The target is Beclin 1 from Clostridium, possibly a single domain of it.

Target sequence: MKILYKWVITTKPLRIKKEIIKNVKEKRDGSIMDKGDYCTYDFKENLGKYKINTSYNNSSKIDWIQYISLKDDFDLEKVKEILLQEIEECKKELQLKEDQIKELRLSNE

Starting minibinder sequence: GPQVVEVRMTVRDRDGRERLASFRVEGELDDDGSLRVRNISAAPEYAELPVHLSRAELRRLYKRVRDELKARQ

This is the structural model for those sequences.
Amino acid sequence: MKILYKWVITTKPLRIKKEIIKNVKEKRDGSIMDKGDYCTYDFKENLGKYKINTSYNNSSKIDWIQYISLKDDFDLEKVKEILLQEIEECKKELQLKEDQIKELRLSNE
Amino acid sequence: GPQVVEVRMTVRDRDGRERLASFRVEGELDDDGSLRVRNISAAPEYAELPVHLSRAELRRLYKRVRDELKARQ
């Protein structure tokens, strides 16, 4: 019936793992449940793909990405682009914080 | 709609030591009690935790979230 293709991308350490999930239930609305963890994925909004981002540090934004799809269609170059863009945004956030620290003043000076 | 559930649970860090961590999971229950996850994050004081949970740890986290959301109904 349906199969889920799952890729987990981590950055500490940098690694991509692929898992094929066959133990699934297709629901009437077209969503698919992984029977191993009782999570349901809806592919309508993602044109047949589903993505979950997680971060252990909200300021970093890129610690763990799950890419889940109905097809074996993982696009490494696109994932690299997303990760590099997130890193560039983190650099901008750090630069702003550095500028704020440099502007600190003692009161009444 | 989606809700945020905070879960404290024991996980293993990169050195294999057990640590108590706090996770914030944004999600909602589907009609059959399964979980639709929107986001998972951990508290900043646990920044040295592994980048991803083991399969067993993730299942424990998801079960805690489903149980809490069910209790809120």

Every structure and outcome here is a computed prediction, not a laboratory measurement.

## Trial 1: I40V/R66E

In the starting binder, our reference until a variant outranks it, I40 rests against target W64, while R66 hydrogen-bonds to the backbone of target D37 and leans on target Y38. True or false: I40V/R66E would outperform the reference?

Prediction: False, it would underperform badly. The variant has no reliable bound pose, and either substitution could be responsible.

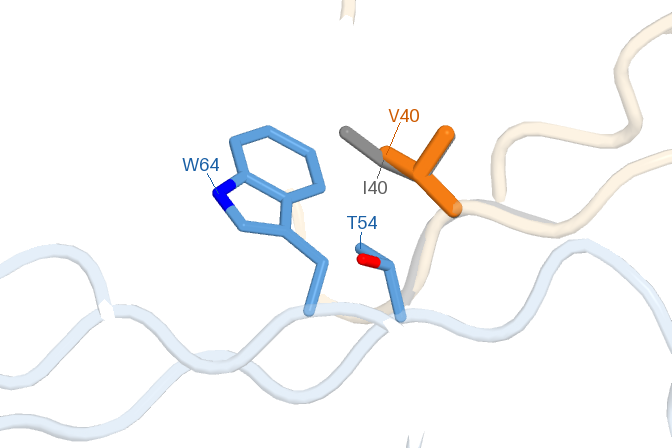
I40V near target T54 and W64, overlaid on the earlier pose, with the old side chain gray, the new one orange and target residues blue. These views use one predicted model apiece and draw its polar contacts as dashes; the description keeps to bonds found in a majority of the models.

## Trial 2: I40V/H52R

Binder I40 and H52 both touch target W64, and H52, in the first helix, also meets target T10. Is binding impaired by I40V/H52R?

Prediction: Yes, severely, and no convincing pose emerges. Both trials so far shorten I40, which casts suspicion on valine there without isolating its effect.

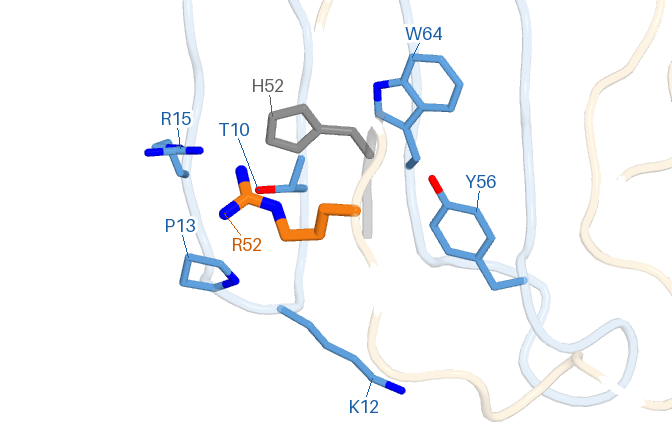
H52R overlaid on the earlier pose, near target T10, K12, P13, R15, Y56 and W64.

## Trial 3: S34D/L58R

Binder S34, on the third strand, hydrogen-bonds to target K27 and T40 and nestles against target M33 and Y38. Binder L58, in the second helix, touches target W64. Does S34D/L58R bind more tightly or more loosely than the reference?

Prediction: More loosely. Two neutral interface residues become charged, but the pose is too uncertain to show which matters.

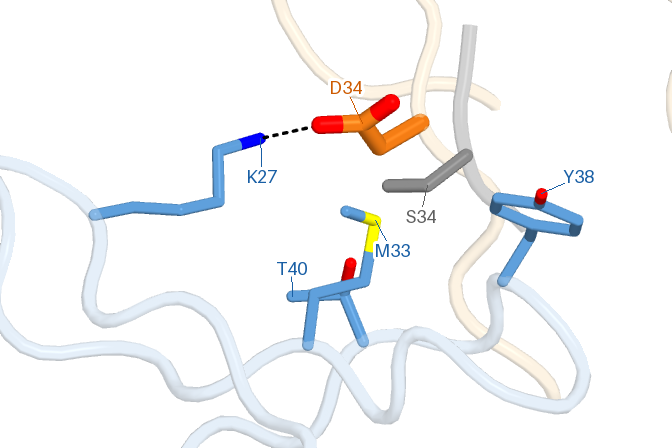
S34D with target K27, M33, Y38 and T40.

## Trial 4: R66E

Binder R66 reaches from the second helix to the target's D37 backbone and Y38. Is R66E alone favourable or unfavourable for binding?

Prediction: Strongly unfavourable, with no dependable pose. Glutamate's side chain cannot donate arginine's hydrogen bond and may be repelled by target D37. This substitution could by itself account for trial 1.

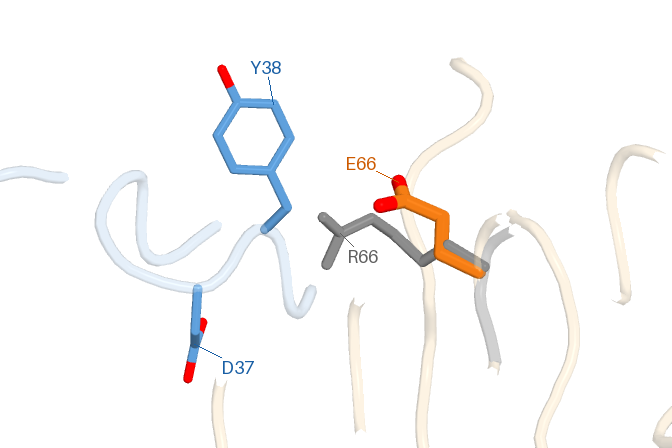
R66E overlaid on the earlier pose, beside target D37 and Y38.

## Trial 5: L35E

Binder L35, on the third strand, pairs backbone to backbone with target Y38 and T40 and lies against target C39. What is the binding consequence of L35E?

Prediction: Greatly reduced binding. The binder cannot be placed reliably, perhaps because burying a charge beside target C39 is costly enough to upset the strand pairing.

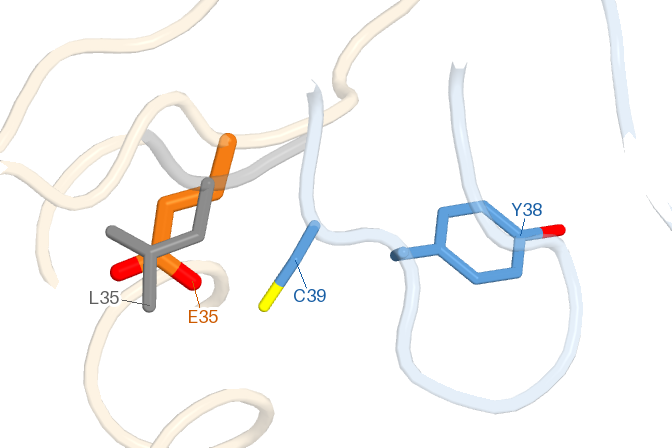
L35E beside target Y38 and C39.

## Trial 6: L58R/R59Q

Binder L58 touches target W64, while its neighbour R59 contacts target G36 and D37, hydrogen-bonding to the glycine's backbone. True or false: L58R/R59Q would outperform the reference?

Prediction: True, and it becomes the reference. R58 forms salt bridges with target E19 and D37, despite the like charge of target K6 nearby, and Q59 keeps the old arginine's contacts. Binder I40 also picks up target I52, and binder H52 picks up target K17.

The salt bridges plausibly explain the gain, although neither substitution is tested alone. S34D now looks the likelier problem in trial 3.

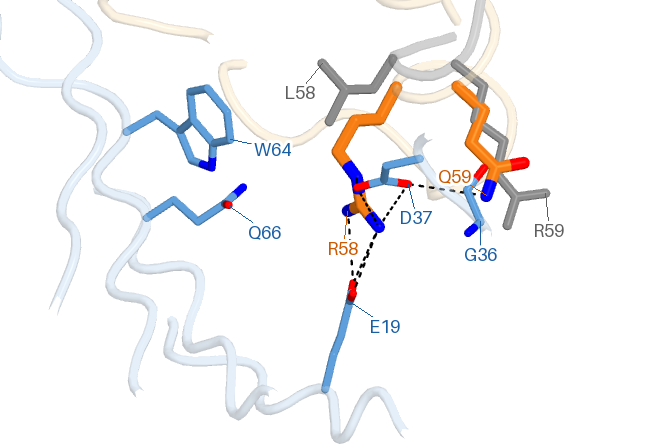
L58R/R59Q with target E19, G36, D37, W64 and Q66.

## Trial 7: Y62F/R66E

Binder Y62 lies against target D37 and C39. A helical turn away, R66 holds the target's D37 backbone and Y38. Is binding impaired by Y62F/R66E?

Prediction: Yes, severely, and the pose is unresolved. R66E is already damaging alone, so we learn little about removing the tyrosine's hydroxyl.

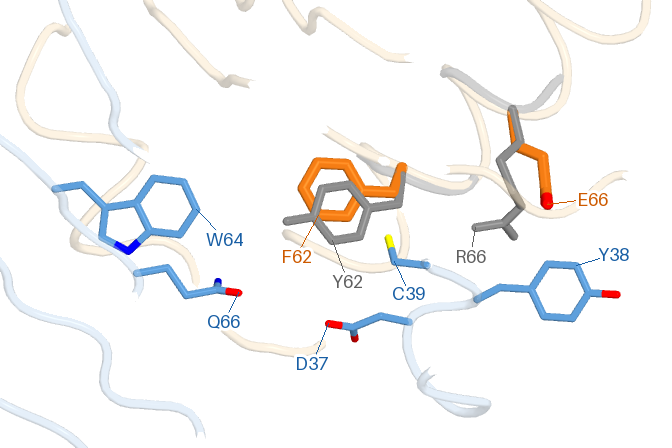
Y62F/R66E overlaid on the earlier pose, with target D37, Y38, C39, W64 and Q66.

## Trial 8: D30I/Q59L

Binder D30, on the second strand, forms a salt bridge with target K27. Binder Q59 bonds to the target's G36 backbone and touches its D37. Does D30I/Q59L bind more tightly or more loosely?

Prediction: Far more loosely. I30 touches target T40 and L59 touches target D37, but both polar links disappear. Binder S34 also loses target K27 and Y38, and binder R36 its bridge to target D29. Hydrophobic contact seems a poor replacement for this polar network.

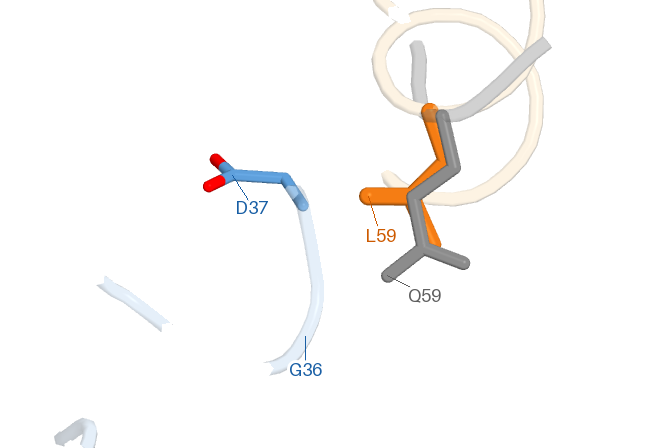
Q59L beside target G36 and D37.

## Trial 9: A43P/H52I

Binder A43 sits in a loop with no steady partner, while H52 touches target T10 and K17. Is A43P/H52I favourable or unfavourable for binding?

Prediction: Favourable, and both substitutions carry forward. P43 and binder S41 now rest on target Y56, while the new isoleucine only grazes target T10. Binder R38 gains a backbone hydrogen bond to target K51, though binder V37 and I40 lose target Y50 and I52, respectively. Proline may stiffen the loop against the tyrosine, but its share of the gain is unknown.

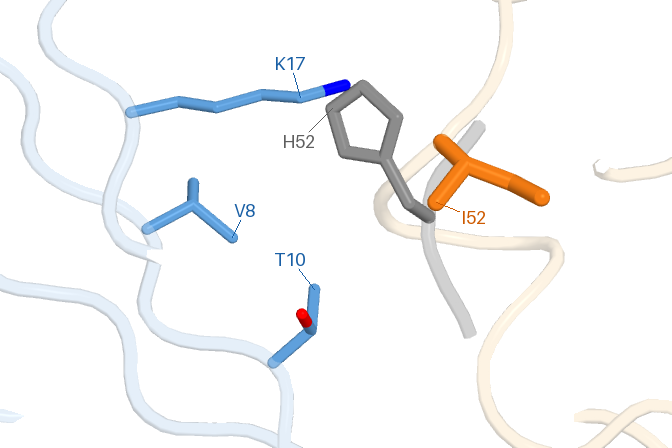
H52I near target V8, T10 and K17.

## Trial 10: S34V

Binder S34 hydrogen-bonds to target K27 and T40. What does S34V mean for binding?

Prediction: Greatly reduced binding. Valine fits against target M33, Y38, C39 and T40 but makes neither hydrogen bond, and binder D32 loses its backbone bond to target Y38. A new backbone bond from binder I40 to target W64 apparently cannot compensate. The serine hydroxyl seems worth more than extra hydrophobic surface.

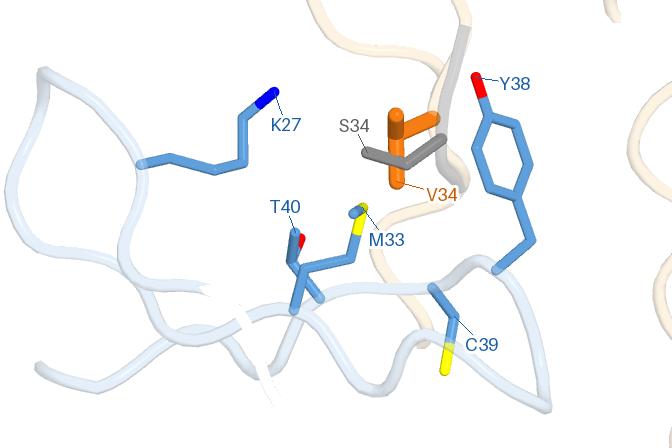
S34V among target K27, M33, Y38, C39 and T40.

## Trial 11: E48N

Binder E48, in the first helix, just brushes target K12. True or false: E48N would outperform the reference?

Prediction: False, it would underperform. N48 has no lasting target contact, and binder R38 loses its backbone bond to target K51. Glutamate may offer a longer-range attraction to K12 on the target, but the local contacts explain little.

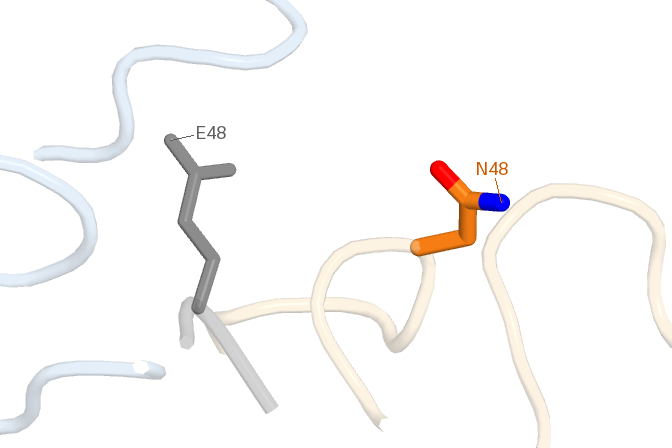
E48N, with the old binder overlaid on the new pose and no target residue close enough to draw.

## Trial 12: E48F/R66K

Binder E48 skims target K12, and R66 engages the target's D37 backbone and Y38. Is binding impaired by E48F/R66K?

Prediction: Yes, severely. F48 finds no steady partner, while K66 keeps arginine's contacts, so the contacts don't explain a loss this large. The missing charge at 48, lysine's smaller charged group, or both could contribute.

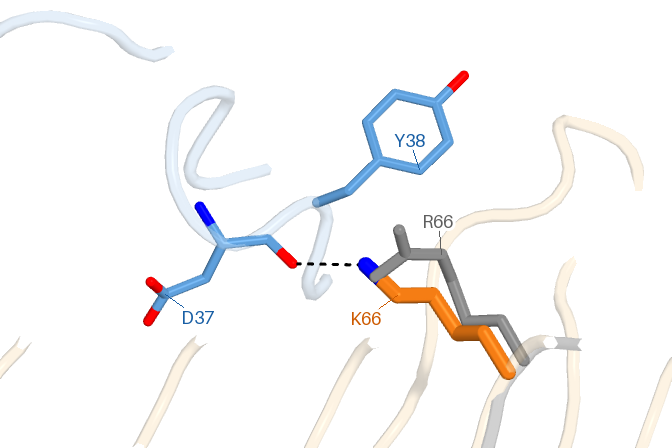
R66K beside target D37 and Y38.

## Trial 13: R66N

Binder R66 extends a long side chain to the target's Y38 and D37 backbone. Does R66N bind more tightly or more loosely than the reference?

Prediction: Far more loosely, with no trustworthy pose. Asparagine is neutral, so repulsion is probably not the whole story behind R66E. The position appears to need reach, positive charge or both.

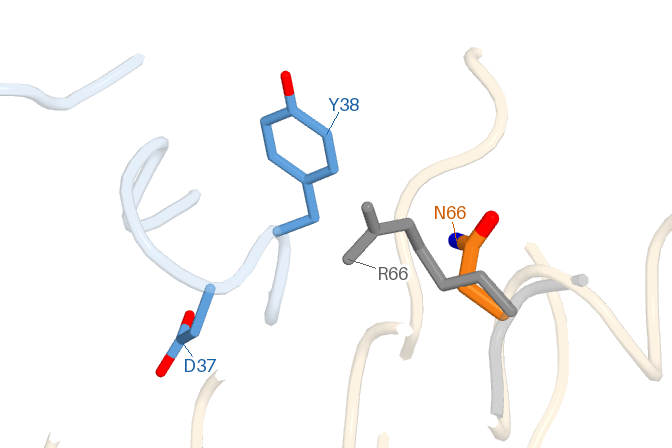
R66N beside target D37 and Y38.

## Trial 14: V51G

Binder V51, in the first helix, sits against target V8, T10 and W64. Is V51G favourable or unfavourable for binding?

Prediction: Favourable, and the variant becomes the reference. Glycine makes only glancing contact with the same residues, so no new interaction explains the gain. Removing the branched side chain may relieve crowding or let the helix settle differently.

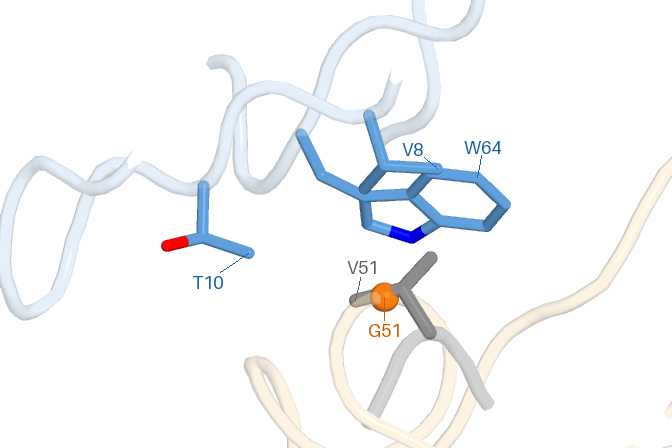
V51G with target V8, T10 and W64.

## Trial 15: R24E/S34K

Binder R24, on the second strand, leans on and hydrogen-bonds to target Y56, while S34 bonds to target K27 and T40. What is the binding consequence of R24E/S34K?

Prediction: Greatly reduced binding, without a credible pose. Lysine may crowd the serine's site and repel target K27, though the charge reversal at 24 could also hurt.

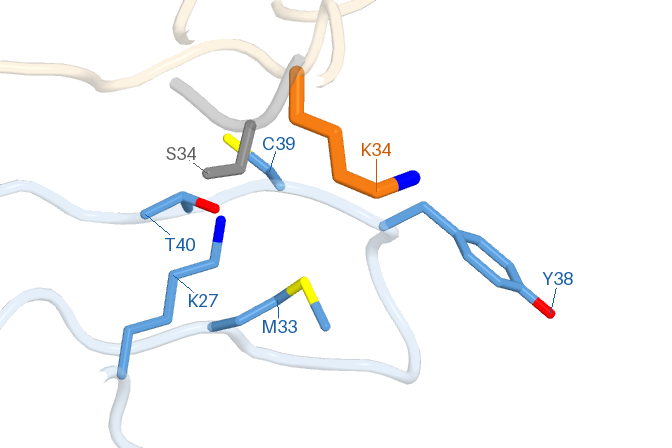
S34K among target K27, M33, Y38, C39 and T40.

## Trial 16: A42L/Q59D

The binder's loop residue A42 pairs backbone to backbone with target Y56, and Q59 hydrogen-bonds to target G36 and D37. True or false: A42L/Q59D would outperform the reference?

Prediction: False, it would fall far behind. L42 loses the backbone bond and merely grazes target T54, S55, Y56 and D63. D59 gives up its hydrogen bonds and puts a negative charge beside target D37. Either change could plausibly do harm.

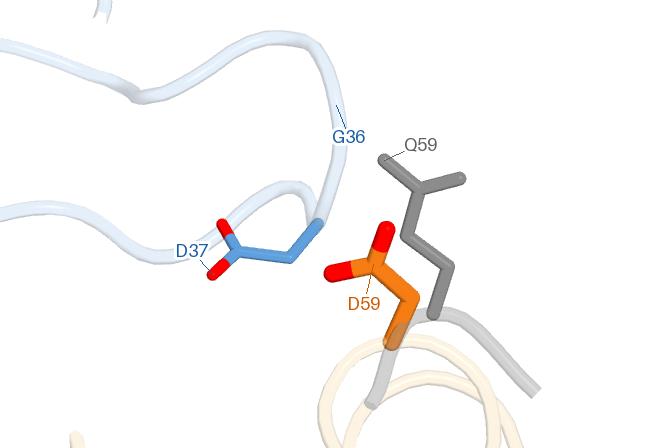
Q59D beside target G36 and D37.

## Trial 17: E6D/G51I

Binder E6, on the first strand, hydrogen-bonds to target Y56, while G51 lightly touches target V8, T10 and W64. Is binding impaired by E6D/G51I?

Prediction: Yes, impaired. The shorter D6 has no steady contact, and I51 presses on target T10 and Y56. Binder A42 and Q59 lose their bonds to target Y56 and D37, respectively, and binder P50 leaves target W64. Bulk at 51 may displace its neighbours, consistent with trial 14, but E6D could share the blame.

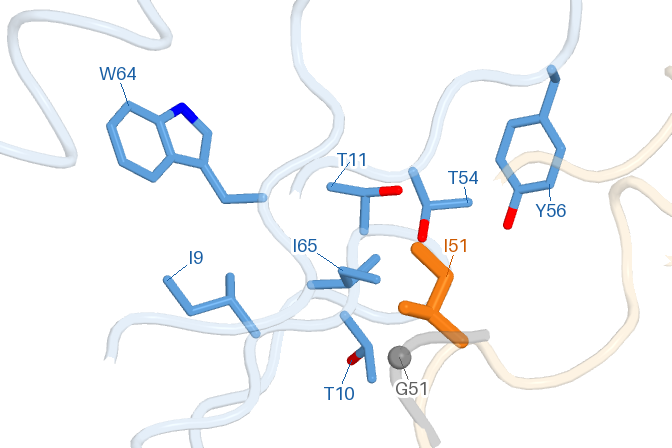
G51I with target I9, T10, T11, T54, Y56, W64 and I65.

## Trial 18: L35S/L53D

Binder L35 pairs with the backbone of target Y38 and T40 and covers target C39. Binder L53, in a loop, brushes target K17. Does L35S/L53D bind more tightly or more loosely?

Prediction: Far more loosely, and the pose shifts. S35 keeps the backbone bonds but loses target C39, while D53 gains a salt bridge with target R15 and a backbone bond to target K17. Lost hydrophobic contact would fit trial 5, though D53 may also pull the binder out of position.

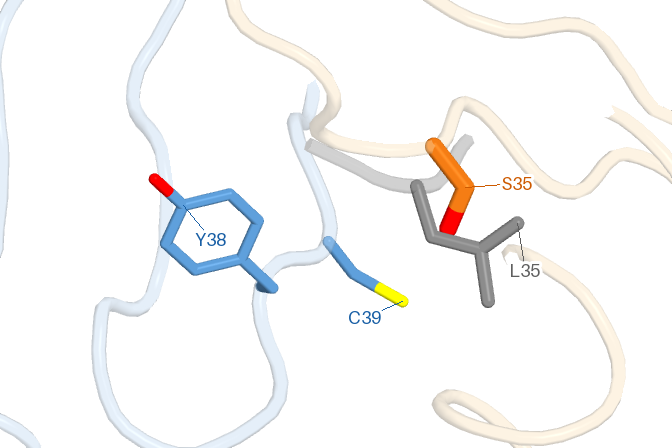
L35S beside target Y38 and C39.

## Trial 19: S34D

Binder S34 bonds to target K27 and T40 and tucks against target M33, Y38 and C39. Is S34D alone favourable or unfavourable for binding?

Prediction: Strongly unfavourable. Aspartate forms a salt bridge with target K27 and still touches target M33, but loses the other contacts. Binder D32 and R38 also lose their backbone bonds to target Y38 and K51, respectively. The salt bridge apparently cannot replace serine's close fit.

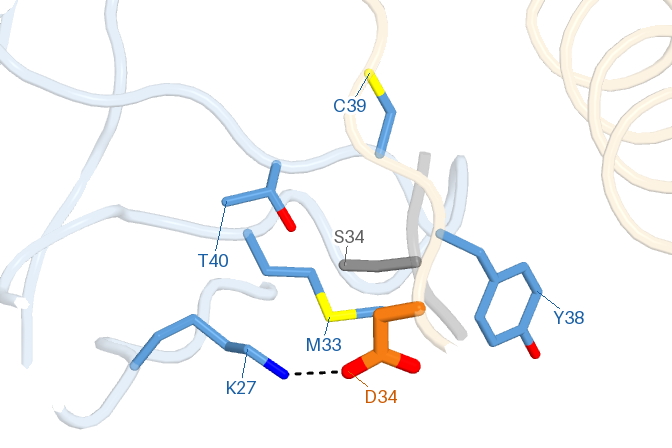
S34D among target K27, M33, Y38, C39 and T40.

## What this target wants

The top-ranked variant in the series comes from trial 14 and carries A43P/V51G/H52I/L58R/R59Q. It is predicted to bind far better than the start, with a confidently modelled interface.

Final sequence: GPQVVEVRMTVRDRDGRERLASFRVEGELDDDGSLRVRNISAPPEYAELPGILSRAERQRLYKRVRDELKARQ

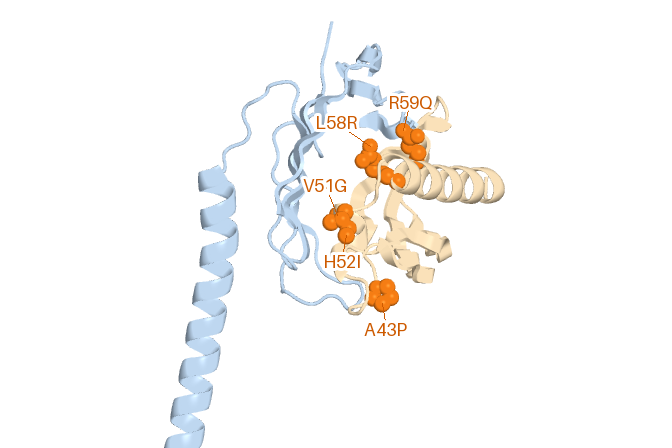
The final complex, with the target pale blue, the binder pale orange and side chains that differ from the start as orange spheres.

The predictions favour a binder whose third strand pairs with target Y38 and T40, with a small, hydrogen-bonding serine at 34 and a hydrophobic leucine at 35. Around that pairing, acidic binder D30 and D32 meet target K27, and basic binder R36 meets target D29 and D42.

Along the binder's second helix, they favour long hydrogen-bond donors facing an acidic surface. R55 and R58 pair with target E19, while R58, Q59 and R66 gather around target D37, alongside the binder's aromatic Y62. Of these, R66 has the most direct support.

Target Y56 is held by binder E6, R24 and residues 41 to 43, and target W64 by binder I40 and P50. Next door, at binder position 51, glycine is favoured over valine despite making less contact.

The clearest things to avoid in the binder, according to the predictions, are valine or aspartate at 34, glutamate at 35, glutamate or asparagine at 66 and, less severely, asparagine at 48. Paired substitutions add more tentative warnings against bulk at 42 or 51 and an acidic or hydrophobic residue at 59.